Substitutions in a nanobody designed against a NifU family protein

An aspartate in a short loop bracketed by cysteines marks the site on the target, a NifU family protein from an Actinomycetes bacterium. The site also includes other aspartates and a largely hydrophobic helical surface. All structures and binding effects described here are computed, and none has been measured.

Target sequence: MSEQATLIEGNLTDLSTALAADGYRLSVADVSAHGLRLDIEALSDACPDCLVPPPVMETIVRAAIPDADRFTTIDITYPEAATTHG

Starting nanobody (VHH) sequence: QVQLVESGGGLVQAGGSLRLSCAASGRTSSIYFYGWFRQAPGKERDIVAAIIITFGVEYYADSVKGRFTISRDNAKNTVYLQMNSLKPEDTAVYYCNAIARGYYDYRSKQSWGQGTQVTVSS

The predicted pose of the binder on its target:
């Protein structure tokens, strides 16, 4: 894991903890100079109606990362089953 | 259990303003998210604005940035949506949403209001 990815994981500790409480795992999938890719994985006991909409999640992520404006794209992959009926 | 009641909708001319209120009751101390959503006829329900209490941030959809303001009065357990410079495309039923952490199971739970109609005439 890159030094950048490790720093970003540290910045996202509070969000990761909140997601884990609802049965989701947040991970950093890729970091580049202007792009950030995050994965949200549903664990076996995940709460299907507990995720905020993706643009709200991006807002939380940007607020948690210092100088988040350097990322022109933040792609957050949601588990498909968590949103199919919402 | 959290109950949500919206108010403040109505008819207004384009360019006008309305303020929506969402009064929360019940187990409100565990609420960490309030959202305003809207649904126009034949369309899906879309998020408009949100307050994420645990992270201290606000979200606005691009279509309302600079015109709408979400705010919260903790003493009254009430969330507001100030809507300025209203346009006919803002016509919709507006819904308040809250997400609260579950008590002993630690799972979050959503609550929705019944909605309030906003109609913006051209």
């Amino acid at each position: 894991m890159s030094e950048q990815a490790t720093l970003i994981e540290g910045n996202l500790t509070d969000l990761s903890t909140a997601l884990a409480a609802d049965g989701y795992r947040l991970s950093v999938a890729d970091v580049s100079a202007h792009g950030l890719r995050l994965d949200i994985e549903a664990l076996s006991d995940a709460c299907p109606d507990c995720l905020v909409p993706p643009p709200v999640m991006e807002t939380i992520v940007r607020a948690a990362i210092p100088d988040a404006d350097r990322f022109t794209t933040i792609d957050i992959t949601y588990p498909e089953a968590a949103t199919t009926h919402g | 259990q959290v109950q949500l009641v919206e108010s403040g909708g109505g008819l207004v001319q384009a360019g006008g303003s309305l303020r929506l209120s969402c009064a929360a009751s019940g187990r409100t101390s565990s609420i960490y998210f309030y959202g305003w959503f809207r649904q126009a006829p034949g369309k899906e329900r879309d998020i408009v604005a949100a307050i994420i209490i645990t992270f201290g941030v606000e979200y606005y959809a691009d279509s309302v940035k600079g015109r709408f303001t979400i705010s919260r009065d903790n003493a009254k357990n009430t969330v507001y949506l100030q809507m300025n410079s209203l346009k006919p495309e803002d016509t919709a039923v507006y819904y308040c949403n809250a997400i609260a952490r579950g008590y002993y199971d630690y799972r979050s739970k959503q609550s929705w209001g019944q909605g309030t109609q906003v109609t913006v005439s051209s």

Numbering is sequential along each chain and follows no antibody scheme. Residues belong to the binder unless assigned to the target. Initially, Phe33 of CDR1 and framework residues Phe37 and Ile47 cover target Val52, Pro53 and Val56. CDR2 lies against the helices, while CDR3 reaches target Asp22, Asp45 and Asp49. Each mutant is built on and compared with the running best, at first the starting design.

With aspartate in place of Ser29 and arginine in place of Ser108, computed binding goes down sharply. Ser108 hydrogen-bonds to target Asp22, whereas arginine bonds to the backbone of target Cys50. The binder shifts, and Ile47 leaves target Pro53 and Val56. Position 29 has no stable contact in either form, so the bulky arginine is the likelier cause.

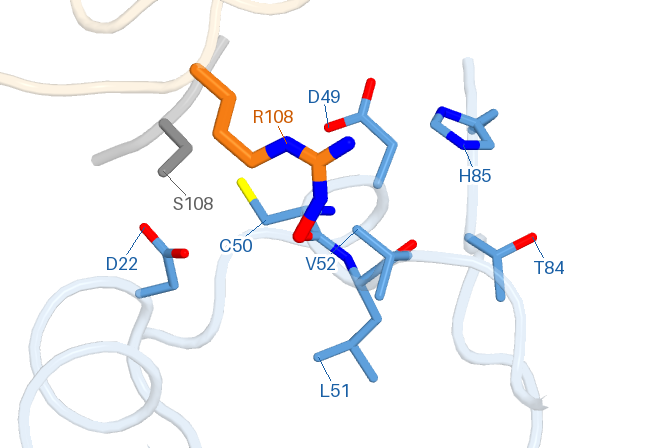
Arginine (orange) in place of Ser108 (gray), with target residues including Asp22, Asp49 and Cys50 in blue. Dashes in these pictures mark polar contacts in a single prediction; the text counts only contacts that most of the models share.

Threonine in place of Glu58 and serine in place of Ala100 leave the ranking essentially unchanged. Position 58 only grazes target Thr59 before and after, and position 100 stays out of steady contact. Arg101 gains a salt bridge to target Asp22 without evident benefit, and the starting design is retained.

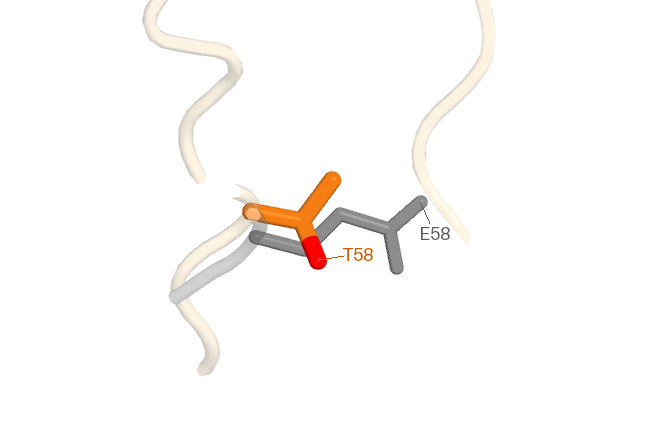
Threonine in place of Glu58, with no target residue near enough to draw.

The mutant with glutamine in place of Tyr32 and leucine in place of Ser108 ranks lower. Leucine rests against target Asp22 and Cys50 without the serine's hydrogen bonds, and glutamine loses the tyrosine's faint contact with those residues. A nonpolar side chain is probably a poor neighbour for the carboxylate, although either substitution may contribute.

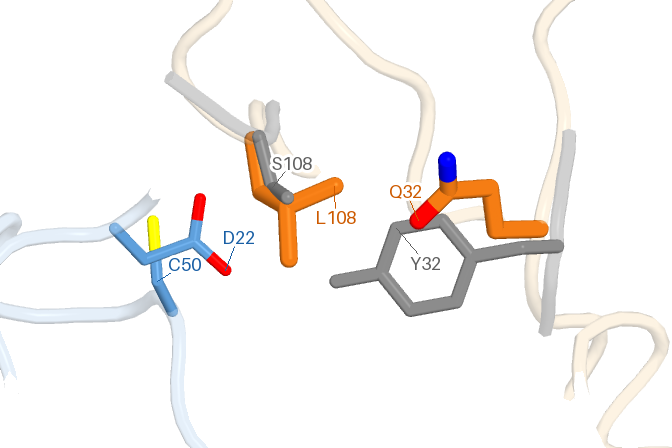
Leucine in place of Ser108 and glutamine in place of Tyr32, with target Asp22 and Cys50.

With phenylalanine in place of Tyr32 and glycine in place of Tyr106, computed binding stays about level. Position 32 gives up only a marginal touch on target Asp22 and Cys50, and position 106 has no lasting contact to lose. Arg107 moves a hydrogen bond from the backbone of target Ala21 to that of target Asp22. Neither substitution is kept.

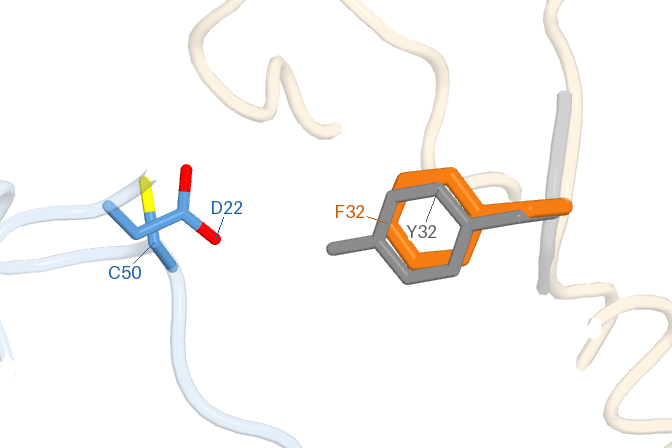
Phenylalanine in place of Tyr32, with target Asp22 and Cys50.

With lysine in place of Ile99 and lysine in place of Tyr104, computed binding goes up. Ile99 merely brushes target Val52, but the longer lysine hydrogen-bonds to the backbone of target Asp49. Position 104 has no steady contact either way. Tyr32 gains a hydrogen bond to the backbone of target Cys50 and Arg101 a salt bridge to target Asp22, while Ile47 and Arg107 lose some contacts. An added donor and extra positive charge plausibly suit this acidic site. Both lysines pass into the running best.

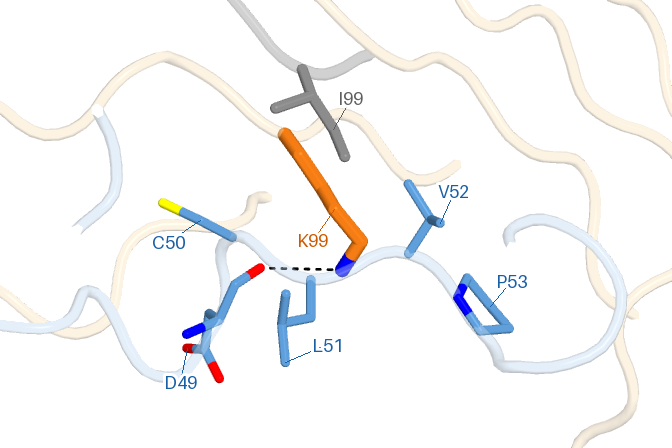
Lysine in place of Ile99, beside the target loop from Asp49 to Pro53.

A mutant carrying arginine in place of Tyr103 and glycine in place of Arg107 ranks higher. Tyr103 has no stable partner, whereas arginine forms a salt bridge with target Asp45, hydrogen-bonds to the backbone of target Ala20 and lies against target Asp22 and Gly23. Arg107 by now only skims target Asp45 through Pro48, so glycine probably sacrifices little. Elsewhere, Tyr32 gains contact with target Val52, Lys99 with the backbone of target Leu51, and Arg101 with target Ala18. The positive charge seems better placed at 103, though the substitutions are not tested separately. Both are carried forward.

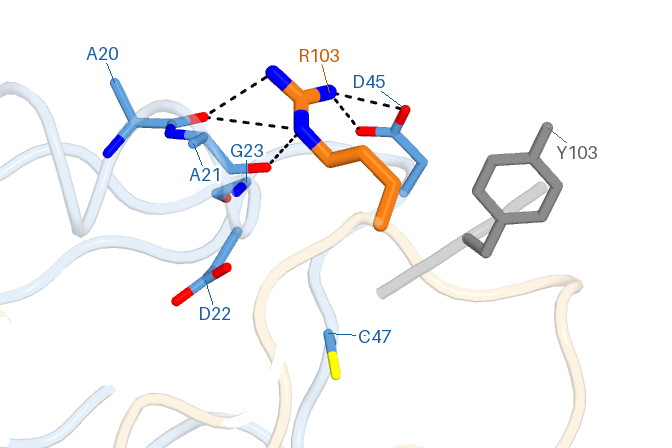
Arginine in place of Tyr103 near target Ala20, Asp22 and Asp45, with the earlier binder overlaid on the new pose.

Arginine in place of Lys109 and histidine in place of Gln110 bring computed binding down. Lys109 lies against target Cys47 and Cys50, but arginine keeps only the former. Histidine still touches target Asp49 yet lacks the glutamine's hydrogen bond to it. Tyr32, Lys99 and Arg101 also lose contacts, suggesting that even chemically modest changes can loosen the fit around this loop.

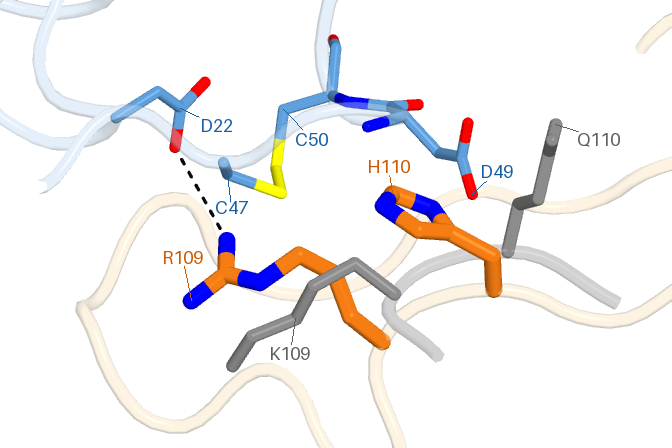
Arginine in place of Lys109 and histidine in place of Gln110, with target Asp22, Cys47, Asp49 and Cys50.

With isoleucine in place of Lys99 and tyrosine in place of Arg103, the design ranks far lower. These reversions remove the hydrogen bonds to the backbone of target Asp49 and Leu51 and the salt bridge to target Asp45. The binder moves, leaving Ile99 against target His85 and Tyr103 without a steady partner. Together, the two basic residues appear to help position CDR3.

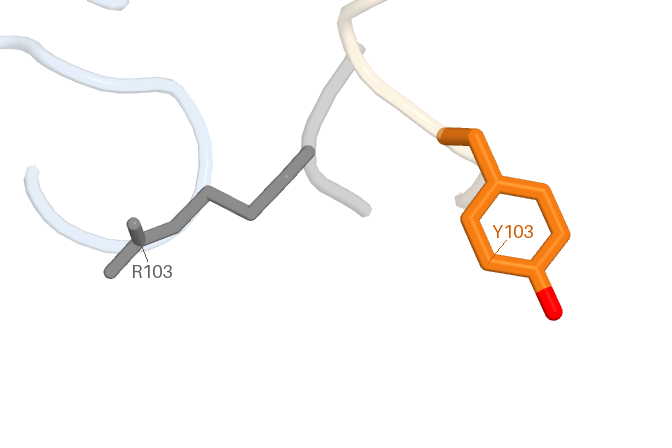
Tyrosine in place of Arg103, with the earlier binder overlaid on the new pose and no target residue close enough to show.

Serine in place of Phe33 and glutamate in place of Lys104 send computed binding steeply down. The phenyl ring covers target Val52 and Val56, while serine hardly reaches the former. Lys104 rests on target Asp45 and shares a backbone-to-backbone hydrogen bond with it, but glutamate lies against target Cys47 and Pro48 instead. Lost hydrophobic burial and charge repulsion are both plausible causes.

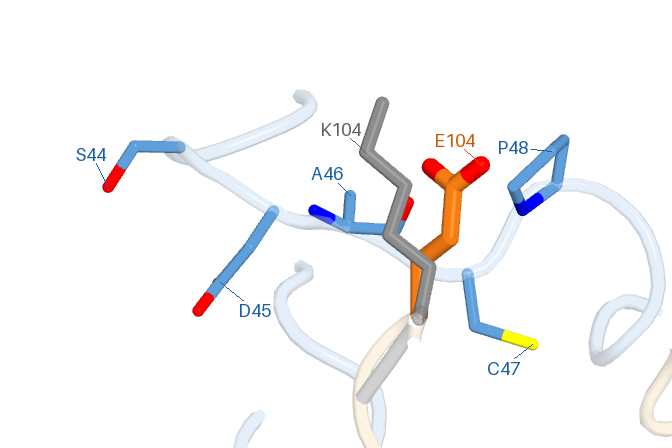
Glutamate in place of Lys104, beside target Ser44 through Pro48.

The mutant with isoleucine in place of Arg103 and glycine in place of Lys104 ranks much lower. Both original residues engage target Asp45, and neither replacement holds any stable contact. The pose changes, and Lys99 comes away from target Leu51. Lost charge, perhaps compounded by glycine's flexibility, may unseat CDR3.

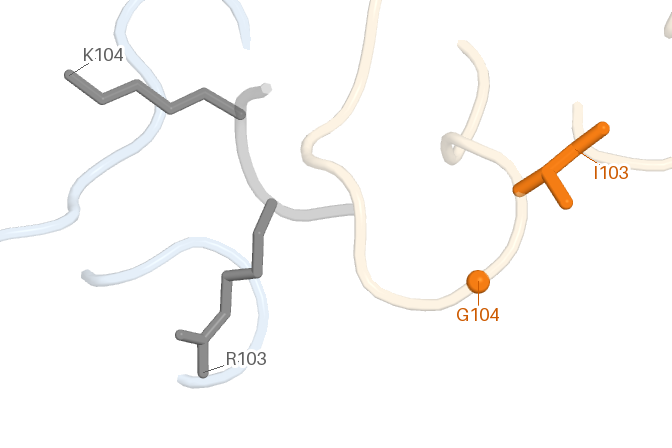
Isoleucine in place of Arg103 and glycine in place of Lys104, with the earlier binder overlaid on the new pose and no target residue in range.

With histidine in place of Lys99 and tyrosine in place of Arg103, computed binding goes down by a wide margin. Histidine touches target Val52 but does not reproduce the lysine's hydrogen bonds to the loop backbone. Tyrosine keeps none of the arginine's contacts, and Gly102 loses its backbone hydrogen bond to target Asp22. Largely uncharged rings seem poor stand-ins for these flexible cations.

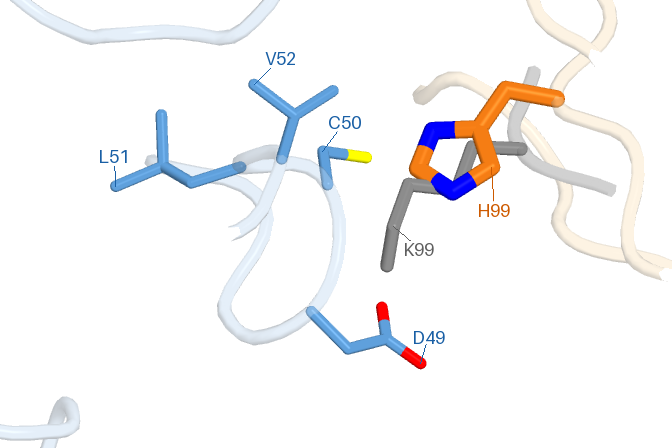
Histidine in place of Lys99, beside target Asp49 through Val52.

Histidine in place of Tyr32 and tyrosine in place of Arg103 give a mutant that ranks lower. Histidine loses both the hydrogen bond to the backbone of target Cys50 and the contact with target Val52, possibly because it is shorter. The salt bridge from position 103 disappears, as do backbone hydrogen bonds made by Gly102 and Lys104, suggesting that the arginine steadies its neighbours.

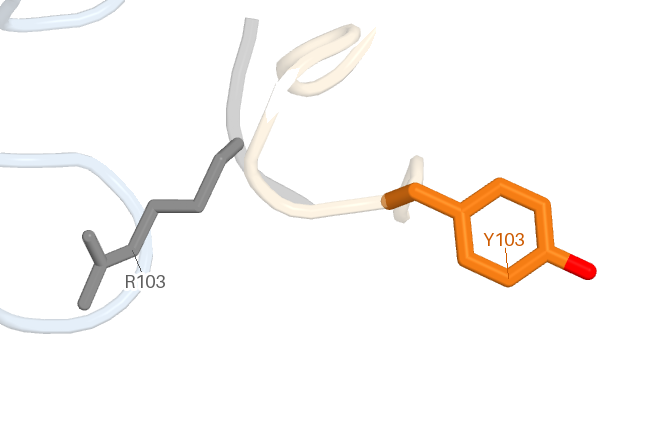
Tyrosine in place of Arg103, with the earlier binder superposed on the new pose and no target residue near enough to appear.

With arginine in place of Lys104 and tyrosine in place of Lys109, the design ranks far lower. Arginine preserves the charge at 104 but loses the hold on target Asp45. Tyrosine only grazes target Cys50, where lysine lies against both target Cys47 and Cys50. New contacts from Ser108 to target Asp22 and Cys50 do not compensate. Side-chain shape may therefore matter alongside charge.

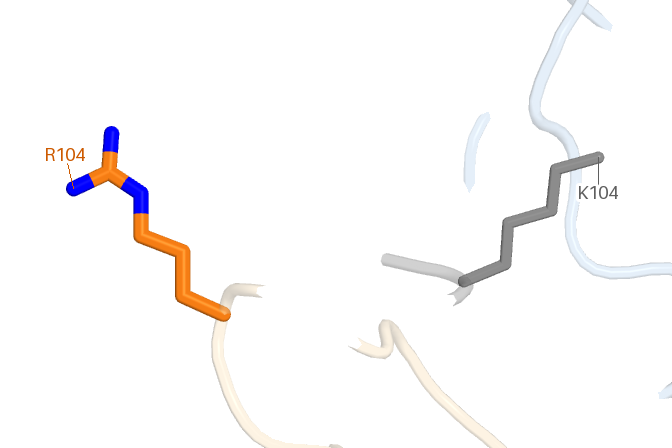
Arginine in place of Lys104, with the earlier binder overlaid on the new pose and no target residue close enough to draw.

Leucine in place of Phe55 and asparagine in place of Tyr59 take computed binding down sharply. In the running best, Phe55 sits against target Asp14, Leu15 and Ile60, and Tyr59 against target Pro55 and Val56. The mutant cannot be placed reliably on the target, so its contacts offer no explanation. Loss of broad aromatic packing on the helices is one possibility.

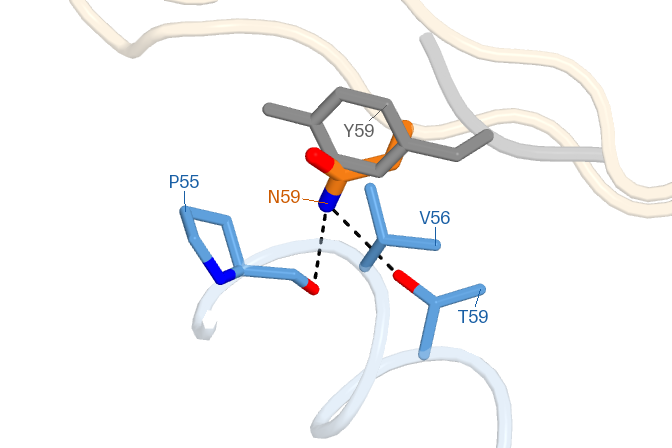
Asparagine in place of Tyr59, with target Pro55, Val56 and Thr59.

A mutant with histidine in place of Gly102 and valine in place of Ser108 ranks lower. The glycine's backbone hydrogen bond to target Asp22 is lost, and histidine finds no steady alternative. Valine trades the serine's hydrogen bond, here to target Asp49, for packing against target Cys47 and Cys50. Added bulk may interfere with these close polar contacts.

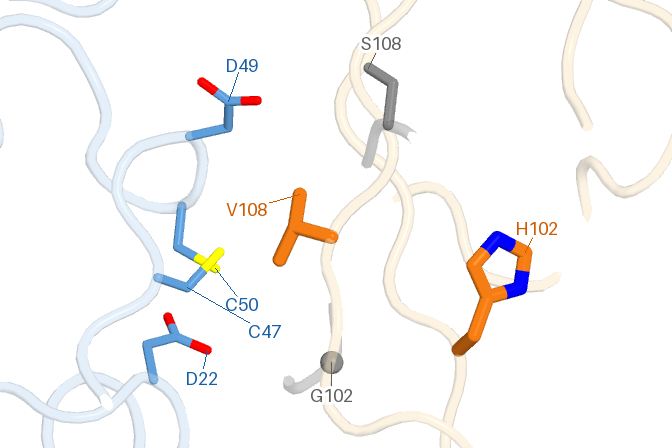
Histidine in place of Gly102 and valine in place of Ser108 near target Asp22, Cys47, Asp49 and Cys50, with the earlier binder overlaid on the new pose.

With aspartate in place of Tyr32 and asparagine in place of Tyr59, computed binding goes down. Aspartate loses the contacts with target Cys50 and Val52 and adds negative charge near an acidic surface. Asparagine leaves target Pro55, stays on target Val56 and hydrogen-bonds to target Thr59. Since Asn59 allows a defined pose here, its larger setback alongside Leu55 may owe much to the loss of Phe55.

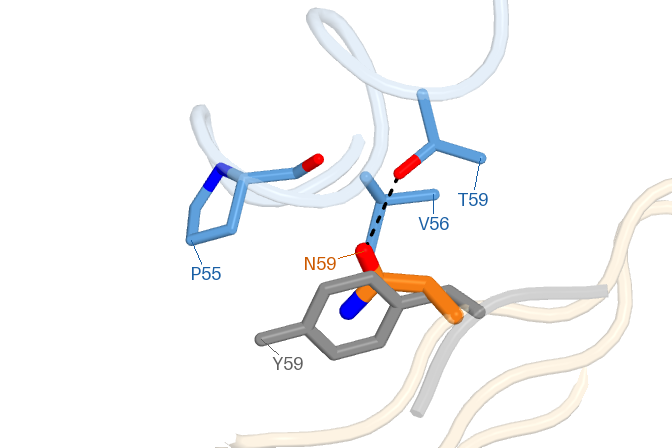
Asparagine in place of Tyr59, shown beside target Pro55, Val56 and Thr59.

The best design overall has lysine in place of Ile99, arginine in place of Tyr103, lysine in place of Tyr104 and glycine in place of Arg107, all in CDR3. It ranks far higher than the starting design, and its interface is predicted with confidence.

Final sequence: QVQLVESGGGLVQAGGSLRLSCAASGRTSSIYFYGWFRQAPGKERDIVAAIIITFGVEYYADSVKGRFTISRDNAKNTVYLQMNSLKPEDTAVYYCNAKARGRKDYGSKQSWGQGTQVTVSS

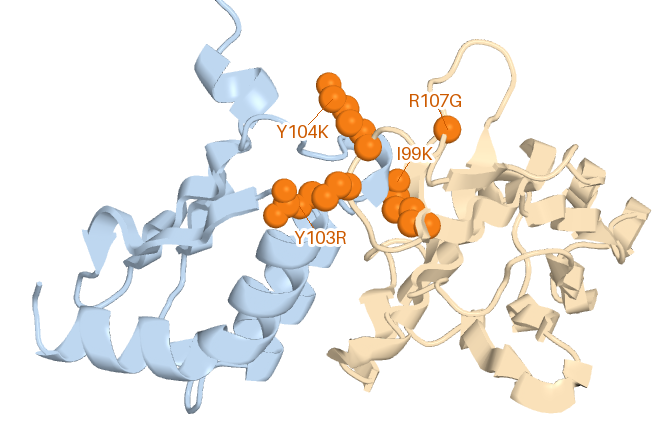
The final complex, with the target in pale blue, the binder in pale orange and side chains that differ from the start as orange spheres.

The predictions favor a binder with both a hydrophobic face and a basic CDR3. Aromatic side chains at 33, 55 and 59, supported by Phe37, Ile47, Ile52 and Val57, cover the target surface around Leu15, Val52, Pro53, Val56 and Ile60. Lysine at 99 and tyrosine at 32 hydrogen-bond to the target's loop backbone, while arginines at 101 and 103 pair with target Asp22 and Asp45, respectively. Lysines at 104 and 109 lie against target Asp45 and the loop cysteines, and Gly102, Ser108 and Gln110 supply hydrogen bonds to target Asp22 or Asp49.

The predictions disfavor shrinking the interface aromatics, removing the charge at 99 or 103, enlarging 102 or 108, and placing acids at 32 or 104. Even mutants with arginine in place of Lys104 or Lys109 rank lower. Because every mutant carries two substitutions, these preferences for individual positions remain inferences.